Editing a nanobody against ferrous iron transport protein A

The target, archaeal ferrous iron transport protein A: MARIYGSQGALKMTVMSLDVVPEGSEARIVRIGGGRHVIMRLLAMGVTPGSLVRIISNKMHGPVVIEVRSVTIGIGRGIARKILVEVIR

The starting nanobody: EVQLAESGGGLVEPGGSLRLSCAASGRISSNTNLGWGRQAPGKQRELVATITSSGGTNYVDSVKGRFTISRDNAKNTVYLQMNSLKPEDTAVYYCNAKVFIDEGIYEQSWGQGTQVTVSS

This is the structural model for those sequences.
Amino acid sequence: MARIYGSQGALKMTVMSLDVVPEGSEARIVRIGGGRHVIMRLLAMGVTPGSLVRIISNKMHGPVVIEVRSVTIGIGRGIARKILVEVIR
Amino acid sequence: EVQLAESGGGLVEPGGSLRLSCAASGRISSNTNLGWGRQAPGKQRELVATITSSGGTNYVDSVKGRFTISRDNAKNTVYLQMNSLKPEDTAVYYCNAKVFIDEGIYEQSWGQGTQVTVSS
Repeated sequence: MARIYGSQGALKMTVMSLDVVPEGSEARIVRIGGGRHVIMRLLAMGVTPGSLVRIISNKMHGPVVIEVRSVTIGIGRGIARKILVEVIR
Repeated sequence: EVQLAESGGGLVEPGGSLRLSCAASGRISSNTNLGWGRQAPGKQRELVATITSSGGTNYVDSVKGRFTISRDNAKNTVYLQMNSLKPEDTAVYYCNAKVFIDEGIYEQSWGQGTQVTVSS
């Protein structure tokens, strides 16, 4: 009885758009929305579903700056709103 | 990716001048904005001067009128002329490049840094 309900409830996620993730967080890319050209460019830079990213800077305005495999990438807020991530820490 | 190498730091008396240079590996394109940041002991790194590919410049208030950023695209080089130096300008100075891949997406690079010390 308890093992079924408690287990499922405890594993429920913290998925949010990249633009609201606090700086200093580590997150995993879940999905990238938006136009095909933008998606293709992000994929080519290593921003892909499953990738780990660290949020270097997010200041309420201006780009969200992330680090992916030693590359630092600035992403405008309109694009960041279409990238879903699972916050790990 | 752009690799950046700073030079020109040193020890200088208050009121003195230094000129920093930053050599970029690879071609600086029309989609590259350049800048200088600095980090004083115990403080966060801050951009103090920026220059766009079209030559537009911006400075933080604490350095306006004293520092001048310039770029030479033919030499792949950005400069920071620092005049009227004050002890408060003591920091490691870092060259910065933002290479725009698309509107709203860029790769950012920093150099290794060069120490500037203004001692009274």

Residues are numbered sequentially along each chain, with no antibody numbering scheme. The site on the target combines helix residues, including Arg41, Leu42, Met45 and Ile79, with a strand running from Val71 to Ile75 and the loop residues Pro63 and Gly76.

The nanobody meets this surface with its CDR3 loop. Its Gly104, Tyr106 and Gln108 make backbone hydrogen bonds to target Gly76, Gly74 and Thr72, respectively. Its Ile105 rests against target Leu42, Met45 and Ile79, while its Asp102 forms a salt bridge with target Arg41.

Nothing here is measured in a lab: the structures are computed, and each effect is called from a model's assessment of the interface. Every step edits the template, the best nanobody so far, and is compared with it.

Problem: What happens with histidine in place of Tyr106 and threonine in place of Gln108?

Solution: The predicted effect is strongly negative. Tyr106 lies against target Pro63 and Gly74, and Gln108 against target Thr72, but the variant cannot be placed reliably. A smaller, more polar ring may cover that patch poorly, though either edit could be responsible.

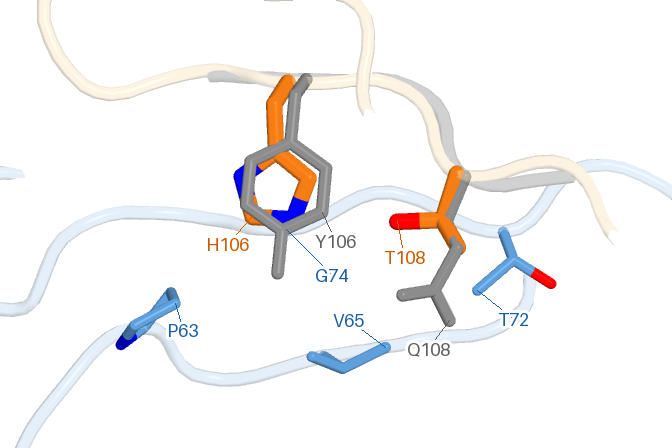
Histidine for Tyr106 and threonine for Gln108 near target Pro63, Thr72 and Gly74, with old side chains gray, new ones orange and target residues blue. The close-ups each come from a single predicted structure, whose polar contacts are dashed; the text counts only contacts that most of the models share.

Problem: How does the nanobody fare with aspartate in place of Asn33, serine in place of Thr52, isoleucine in place of Val99 and valine in place of Gly104?

Solution: The effect is large and negative, leaving no trustworthy model of the complex. Of the original residues, only Gly104 steadily touches the target, at Gly76. Valine branches close to the backbone and might disturb that hydrogen bond, but it is not tested alone.

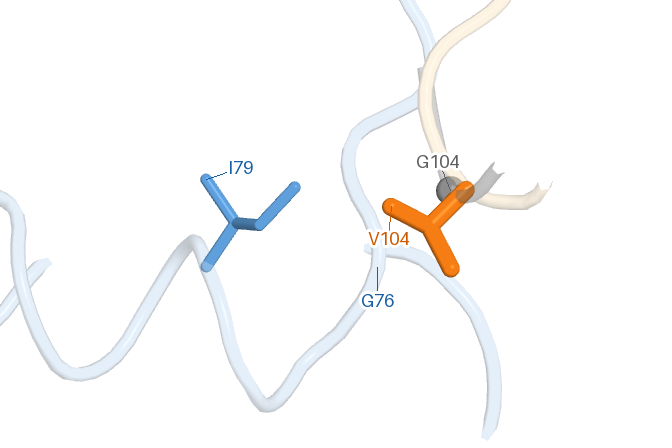
Valine for Gly104, beside target Gly76 and Ile79.

Problem: What about aspartate in place of Glu103, proline in place of Gly104, phenylalanine in place of Tyr106 and methionine in place of Glu107?

Solution: The predicted effect is negative. Pro104 keeps the bond to target Gly76 and adds packing there and on target Ile79, while Phe106 preserves the tyrosine's contacts. Position 107 switches from target Val71 to Met45. However, position 103 no longer grazes target Ile79, and the nanobody's Gln108 stops packing against target Thr72. These losses may outweigh the gains.

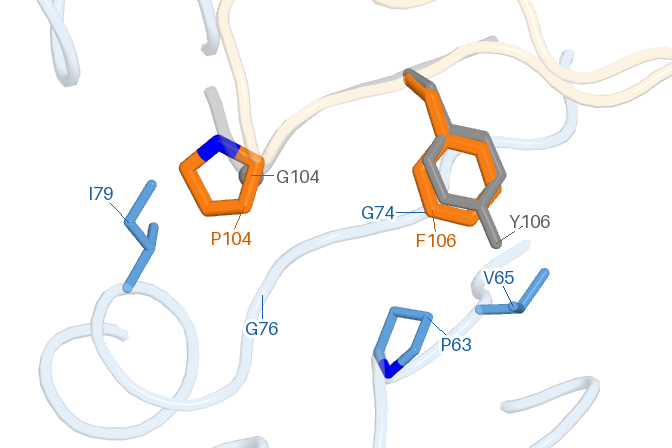
Phenylalanine for Tyr106 and proline for Gly104, with target Pro63, Gly74, Gly76 and Ile79.

Problem: What follows from phenylalanine in place of Ile105 and tyrosine in place of Glu107?

Solution: The prediction turns sharply negative. Ile105 nestles among target Leu42, Met45 and Ile79, and Glu107 touches target Val71. With both rings present, the nanobody's position becomes uncertain, perhaps because there is too little room for them.

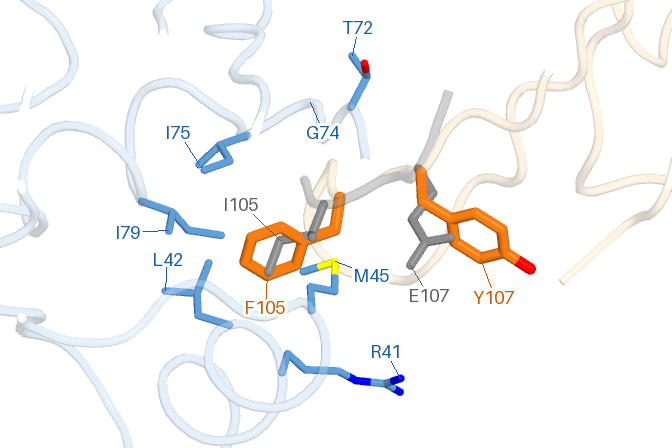
Phenylalanine for Ile105 and tyrosine for Glu107, near target Leu42, Met45, Thr72 and Ile79.

Problem: What do glutamine in place of Glu103 and leucine in place of Tyr106 do?

Solution: Their effect is strongly negative, and no dependable binding arrangement is predicted. Glu103 only brushes target Ile79, so suspicion falls on position 106. Leucine is hydrophobic but lacks the flat face that tyrosine lays over target Pro63 and Gly74.

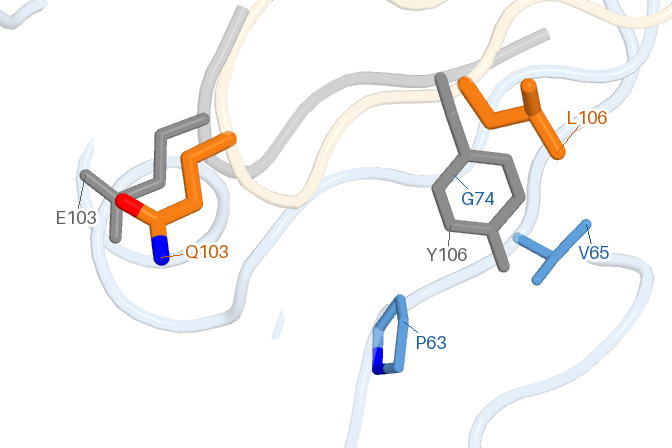
Leucine for Tyr106 and glutamine for Glu103, with target Pro63, Val65 and Gly74.

Problem: What happens with aspartate in place of Gly104 and isoleucine in place of Glu107?

Solution: The predicted effect is positive, and this variant becomes the template. Asp104 retains the backbone bond to target Gly76 and adds contact with target Ile79. Position 107 moves from target Val71 to Met45, plausibly a good nonpolar partner for isoleucine. Meanwhile the nanobody's Ile101 loses contact with that methionine, and its Asp102 now only skims target Arg41. The two edits share the credit.

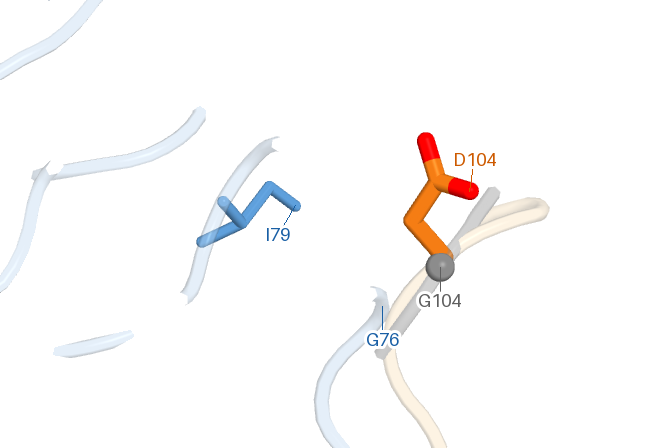
Aspartate for Gly104, beside target Gly76 and Ile79.

Problem: How do serine in place of Asp102 and tyrosine in place of Ile105 compare?

Solution: The result is heavily negative, with no settled placement on the target. Asp102 has little contact with target Arg41 to lose. The likelier cause is a bulky, hydroxyl-tipped ring where isoleucine fits among target Leu42, Met45 and Ile79.

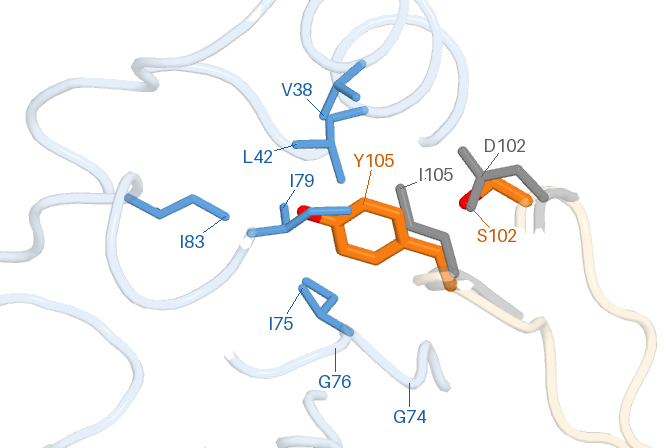
Tyrosine for Ile105 and serine for Asp102, overlaid on the template's pose near target Val38, Leu42 and Ile79.

Problem: What about threonine in place of Ile105 and proline in place of Tyr106?

Solution: The predicted effect is large and negative, and the complex is left unresolved. Threonine offers less nonpolar surface to the target's helices. Proline removes the aromatic ring and also lacks a backbone NH, which could undermine position 106's pairing with target Gly74.

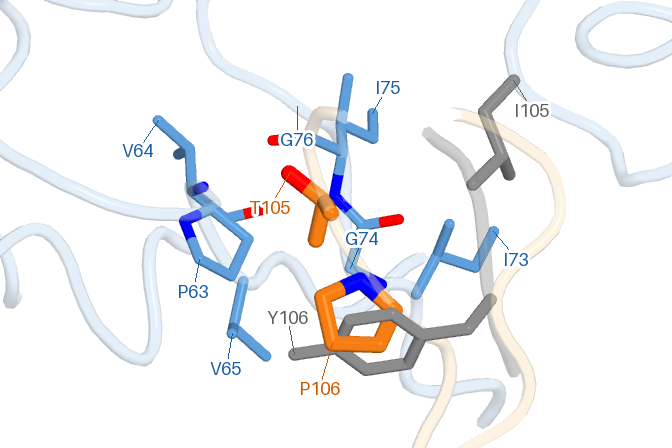
Threonine for Ile105 and proline for Tyr106, overlaid on the template's pose near target Pro63, Gly74 and Ile75.

Problem: What comes of alanine in place of Asp104 and glutamine in place of Ile105?

Solution: The effect is strongly negative. Ala104 keeps the bond to target Gly76 but loses target Ile79. Gln105 gives up target Leu42 and Met45, lying against Ile75 and Ile79 and hydrogen bonding to the Gly76 backbone. The nanobody's Ile101 regains target Met45. Apparently these new contacts cannot make up for the lost hydrophobic packing.

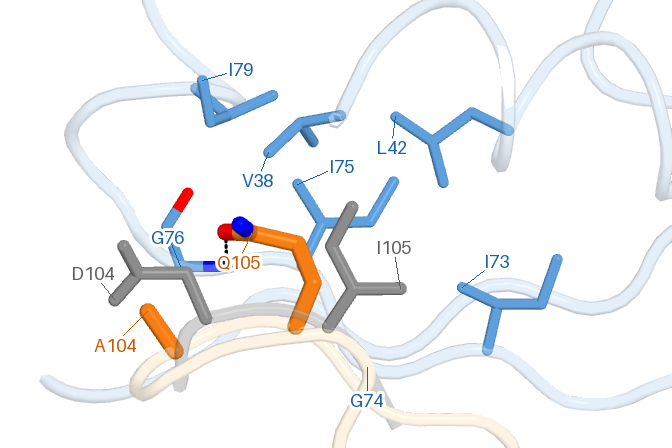
Glutamine for Ile105 and alanine for Asp104, with target Leu42, Ile75, Gly76 and Ile79.

Problem: How does the design respond to threonine in place of Tyr106 and leucine in place of Ile107?

Solution: The response is sharply negative, and the model cannot position the nanobody with confidence. Threonine is probably too small to cover target Pro63 and Gly74. Leucine looks like a milder change, though its different branching could alter the fit against target Met45.

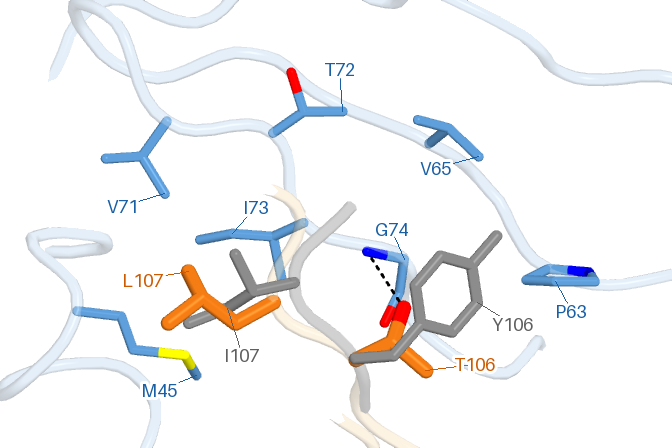
Threonine for Tyr106 and leucine for Ile107, near target Met45, Pro63 and Gly74.

Problem: What do threonine in place of Asp102 and glutamate in place of Gln108 bring?

Solution: A positive effect is predicted, and both edits enter the template. Thr102 sits against target Arg41, which the aspartate was only grazing. Glu108, nearly the same shape as glutamine, keeps both the backbone bond and the packing with target Thr72. The closer contact at 102 may explain the gain, but the new charge at 108 could also contribute.

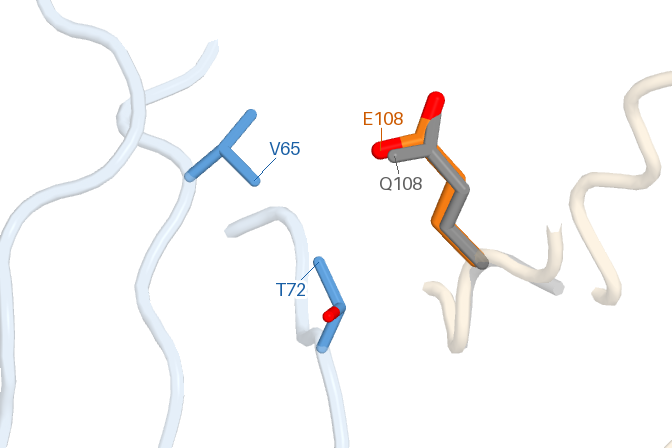
Glutamate for Gln108, beside target Val65 and Thr72.

Problem: What happens with phenylalanine in place of Thr102, lysine in place of Ile105, leucine in place of Ile107 and aspartate in place of Glu108?

Solution: The predicted effect is strongly negative, and no credible complex emerges. The original residues all touch the target, at Arg41, the Leu42 patch, Met45 and Thr72, respectively. Lysine is a natural suspect, since burying a charge among nonpolar side chains is costly.

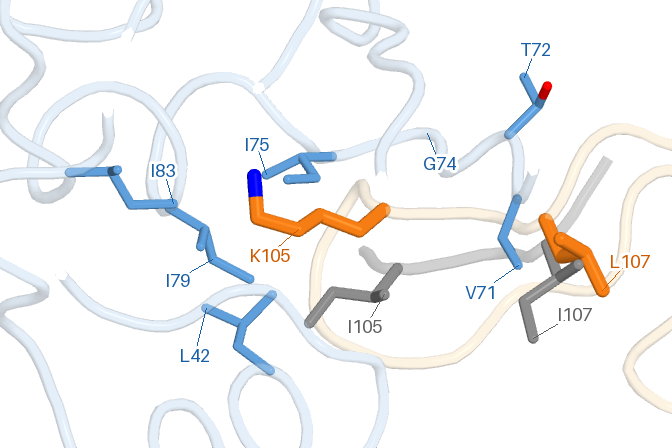
Lysine for Ile105 and leucine for Ile107, overlaid on the template's pose near target Leu42, Val71 and Ile79.

Problem: What is the effect of serine in place of Gly56 and arginine in place of Lys98?

Solution: It is essentially neutral, so the template stays. Neither position, one in CDR2 and one in CDR3, holds a steady contact with the target before or after the edits.

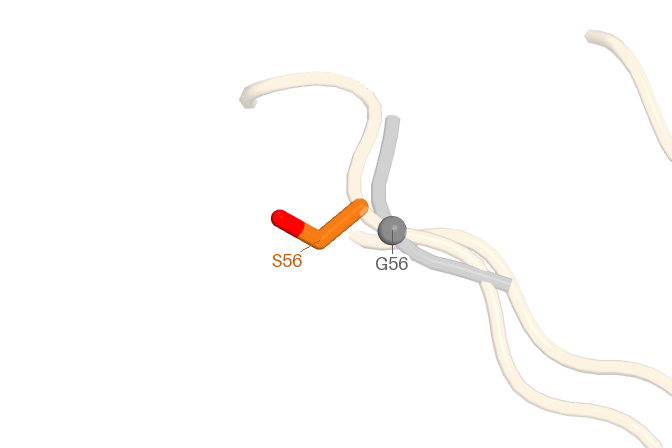
Serine for Gly56, with no target residue close enough to draw.

Problem: What about serine in place of Thr52, arginine in place of both Lys98 and Val99, and phenylalanine in place of Tyr106?

Solution: The predicted effect is positive, and all four edits carry forward. Phe106 keeps the packing on target Pro63 and Gly74 and the backbone bond to Gly74, suggesting that tyrosine's hydroxyl is dispensable. Arg98 now just reaches target Pro63, while Ser52 and Arg99, like their predecessors, make no lasting contact. The contacts do little to explain the gain.

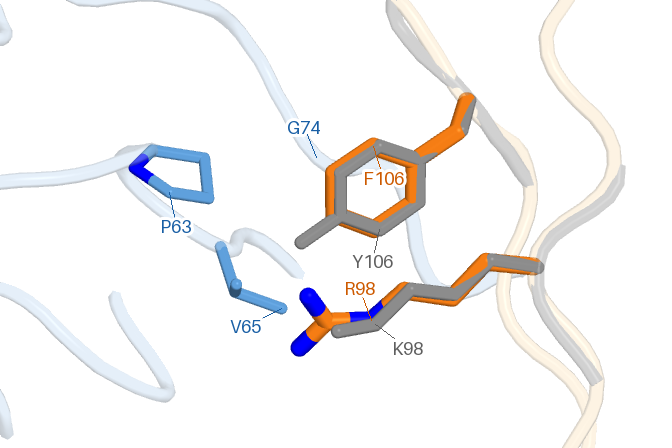
Phenylalanine for Tyr106 and arginine for Lys98, with target Pro63, Val65 and Gly74.

Problem: How do glycine in place of Asp104, valine in place of Ile105, isoleucine in place of Phe106 and glutamine in place of Glu108 fare?

Solution: The outcome is heavily negative, with the nanobody's placement in doubt. Glycine and glutamine both work in the starting design, which points toward the other edits. Valine may underfill the space among target Leu42, Met45 and Ile79, and isoleucine offers no ring to target Pro63.

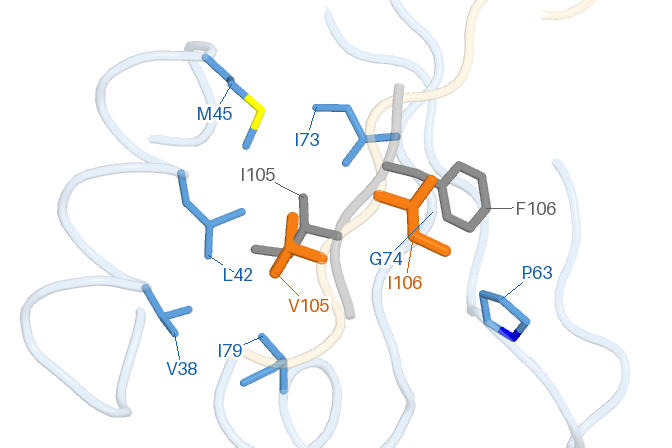
Valine for Ile105 and isoleucine for Phe106, near target Leu42, Met45, Pro63 and Ile79.

Problem: What follows from leucine in place of Ile101, serine in place of Ile105, threonine in place of Ile107 and isoleucine in place of Glu108?

Solution: A large negative effect is predicted, and the complex loses definition. The template's three isoleucines all touch target Met45, with Ile101 also against target Arg41, while Glu108 pairs with target Thr72. Making two of those isoleucines small and polar probably strips away much of the methionine's cover.

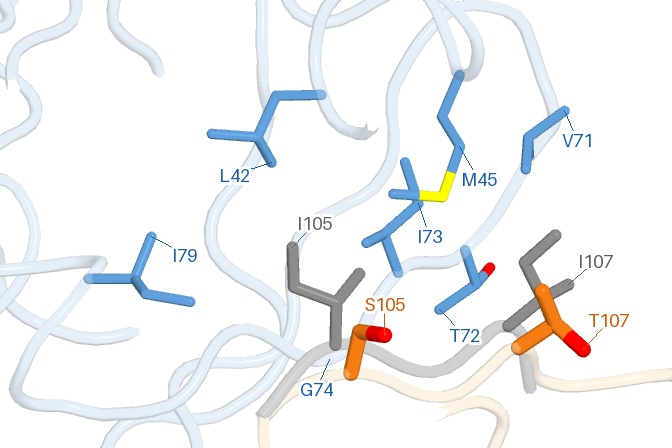
Serine for Ile105 and threonine for Ile107, near target Leu42, Met45 and Ile79.

Problem: What happens with leucine in place of Asp104 and asparagine in place of Ile105?

Solution: The effect is strongly negative, and the model finds no convincing fit. Both original residues touch target Ile79. Leucine might crowd that spot, and asparagine's polar amide seems a poor match for target Leu42 and Met45.

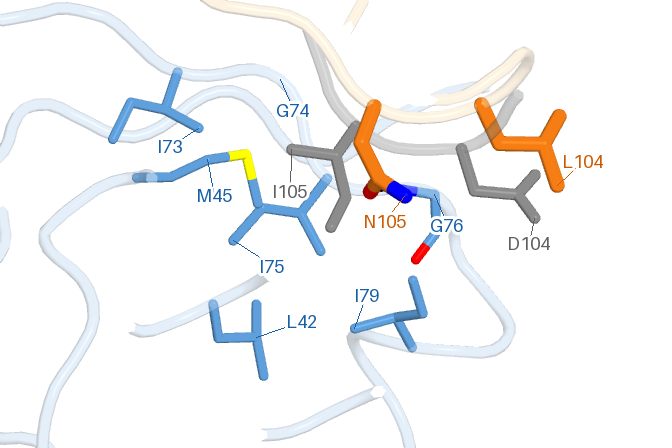
Asparagine for Ile105 and leucine for Asp104, near target Leu42, Met45, Gly76 and Ile79.

Problem: What do valine in place of Asn33 and lysine in place of Asn58 do?

Solution: The prediction is about unchanged, and the template is kept. These CDR1 and CDR2 positions have no steady target contact with either the old or the new side chains.

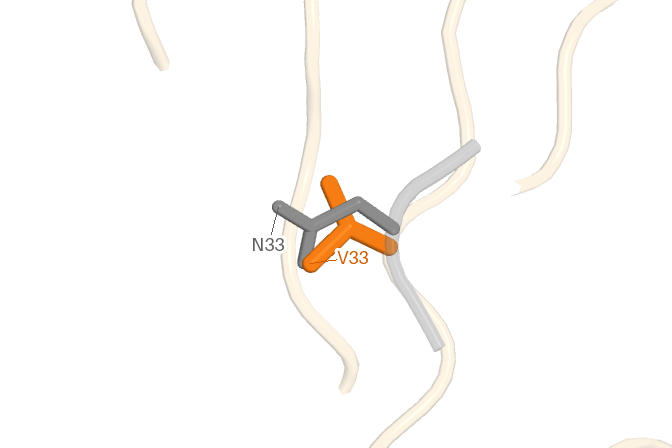
Valine for Asn33, with no target residue near enough to draw.

The best design overall carries Ser52, Arg98, Arg99, Thr102, Asp104, Phe106, Ile107 and Glu108. It has a confidently modelled interface and is predicted to be far better than the start.

Its sequence: EVQLAESGGGLVEPGGSLRLSCAASGRISSNTNLGWGRQAPGKQRELVATISSSGGTNYVDSVKGRFTISRDNAKNTVYLQMNSLKPEDTAVYYCNARRFITEDIFIESWGQGTQVTVSS

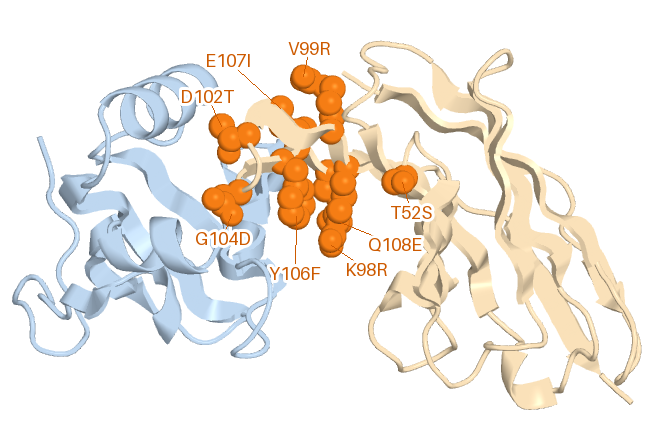
The whole final complex, with the target pale blue, the nanobody pale orange and side chains that differ from the start as orange spheres.

The predictions favor a CDR3 that runs along the target's strand, with backbone hydrogen bonds from nanobody positions 104, 106 and 108 to target Gly76, Gly74 and Thr72. On that frame they favor isoleucine at 105, against target Leu42, Met45 and Ile79, and phenylalanine or tyrosine at 106, over target Pro63 and Gly74. Isoleucines at 101 and 107 complete the cover on target Met45, with Ile101 also meeting target Arg41. Aspartate suits 104, and glutamate or glutamine suits 108. The original salt bridge to target Arg41 appears unnecessary.

The predictions argue against smaller, aromatic, polar or charged replacements at 105, and against histidine or nonaromatic residues at 106. Every such variant fares far worse, though always alongside other edits. Above all, this target appears to favor a well-fitted isoleucine next to a flat, six-membered ring, held in place by backbone pairing.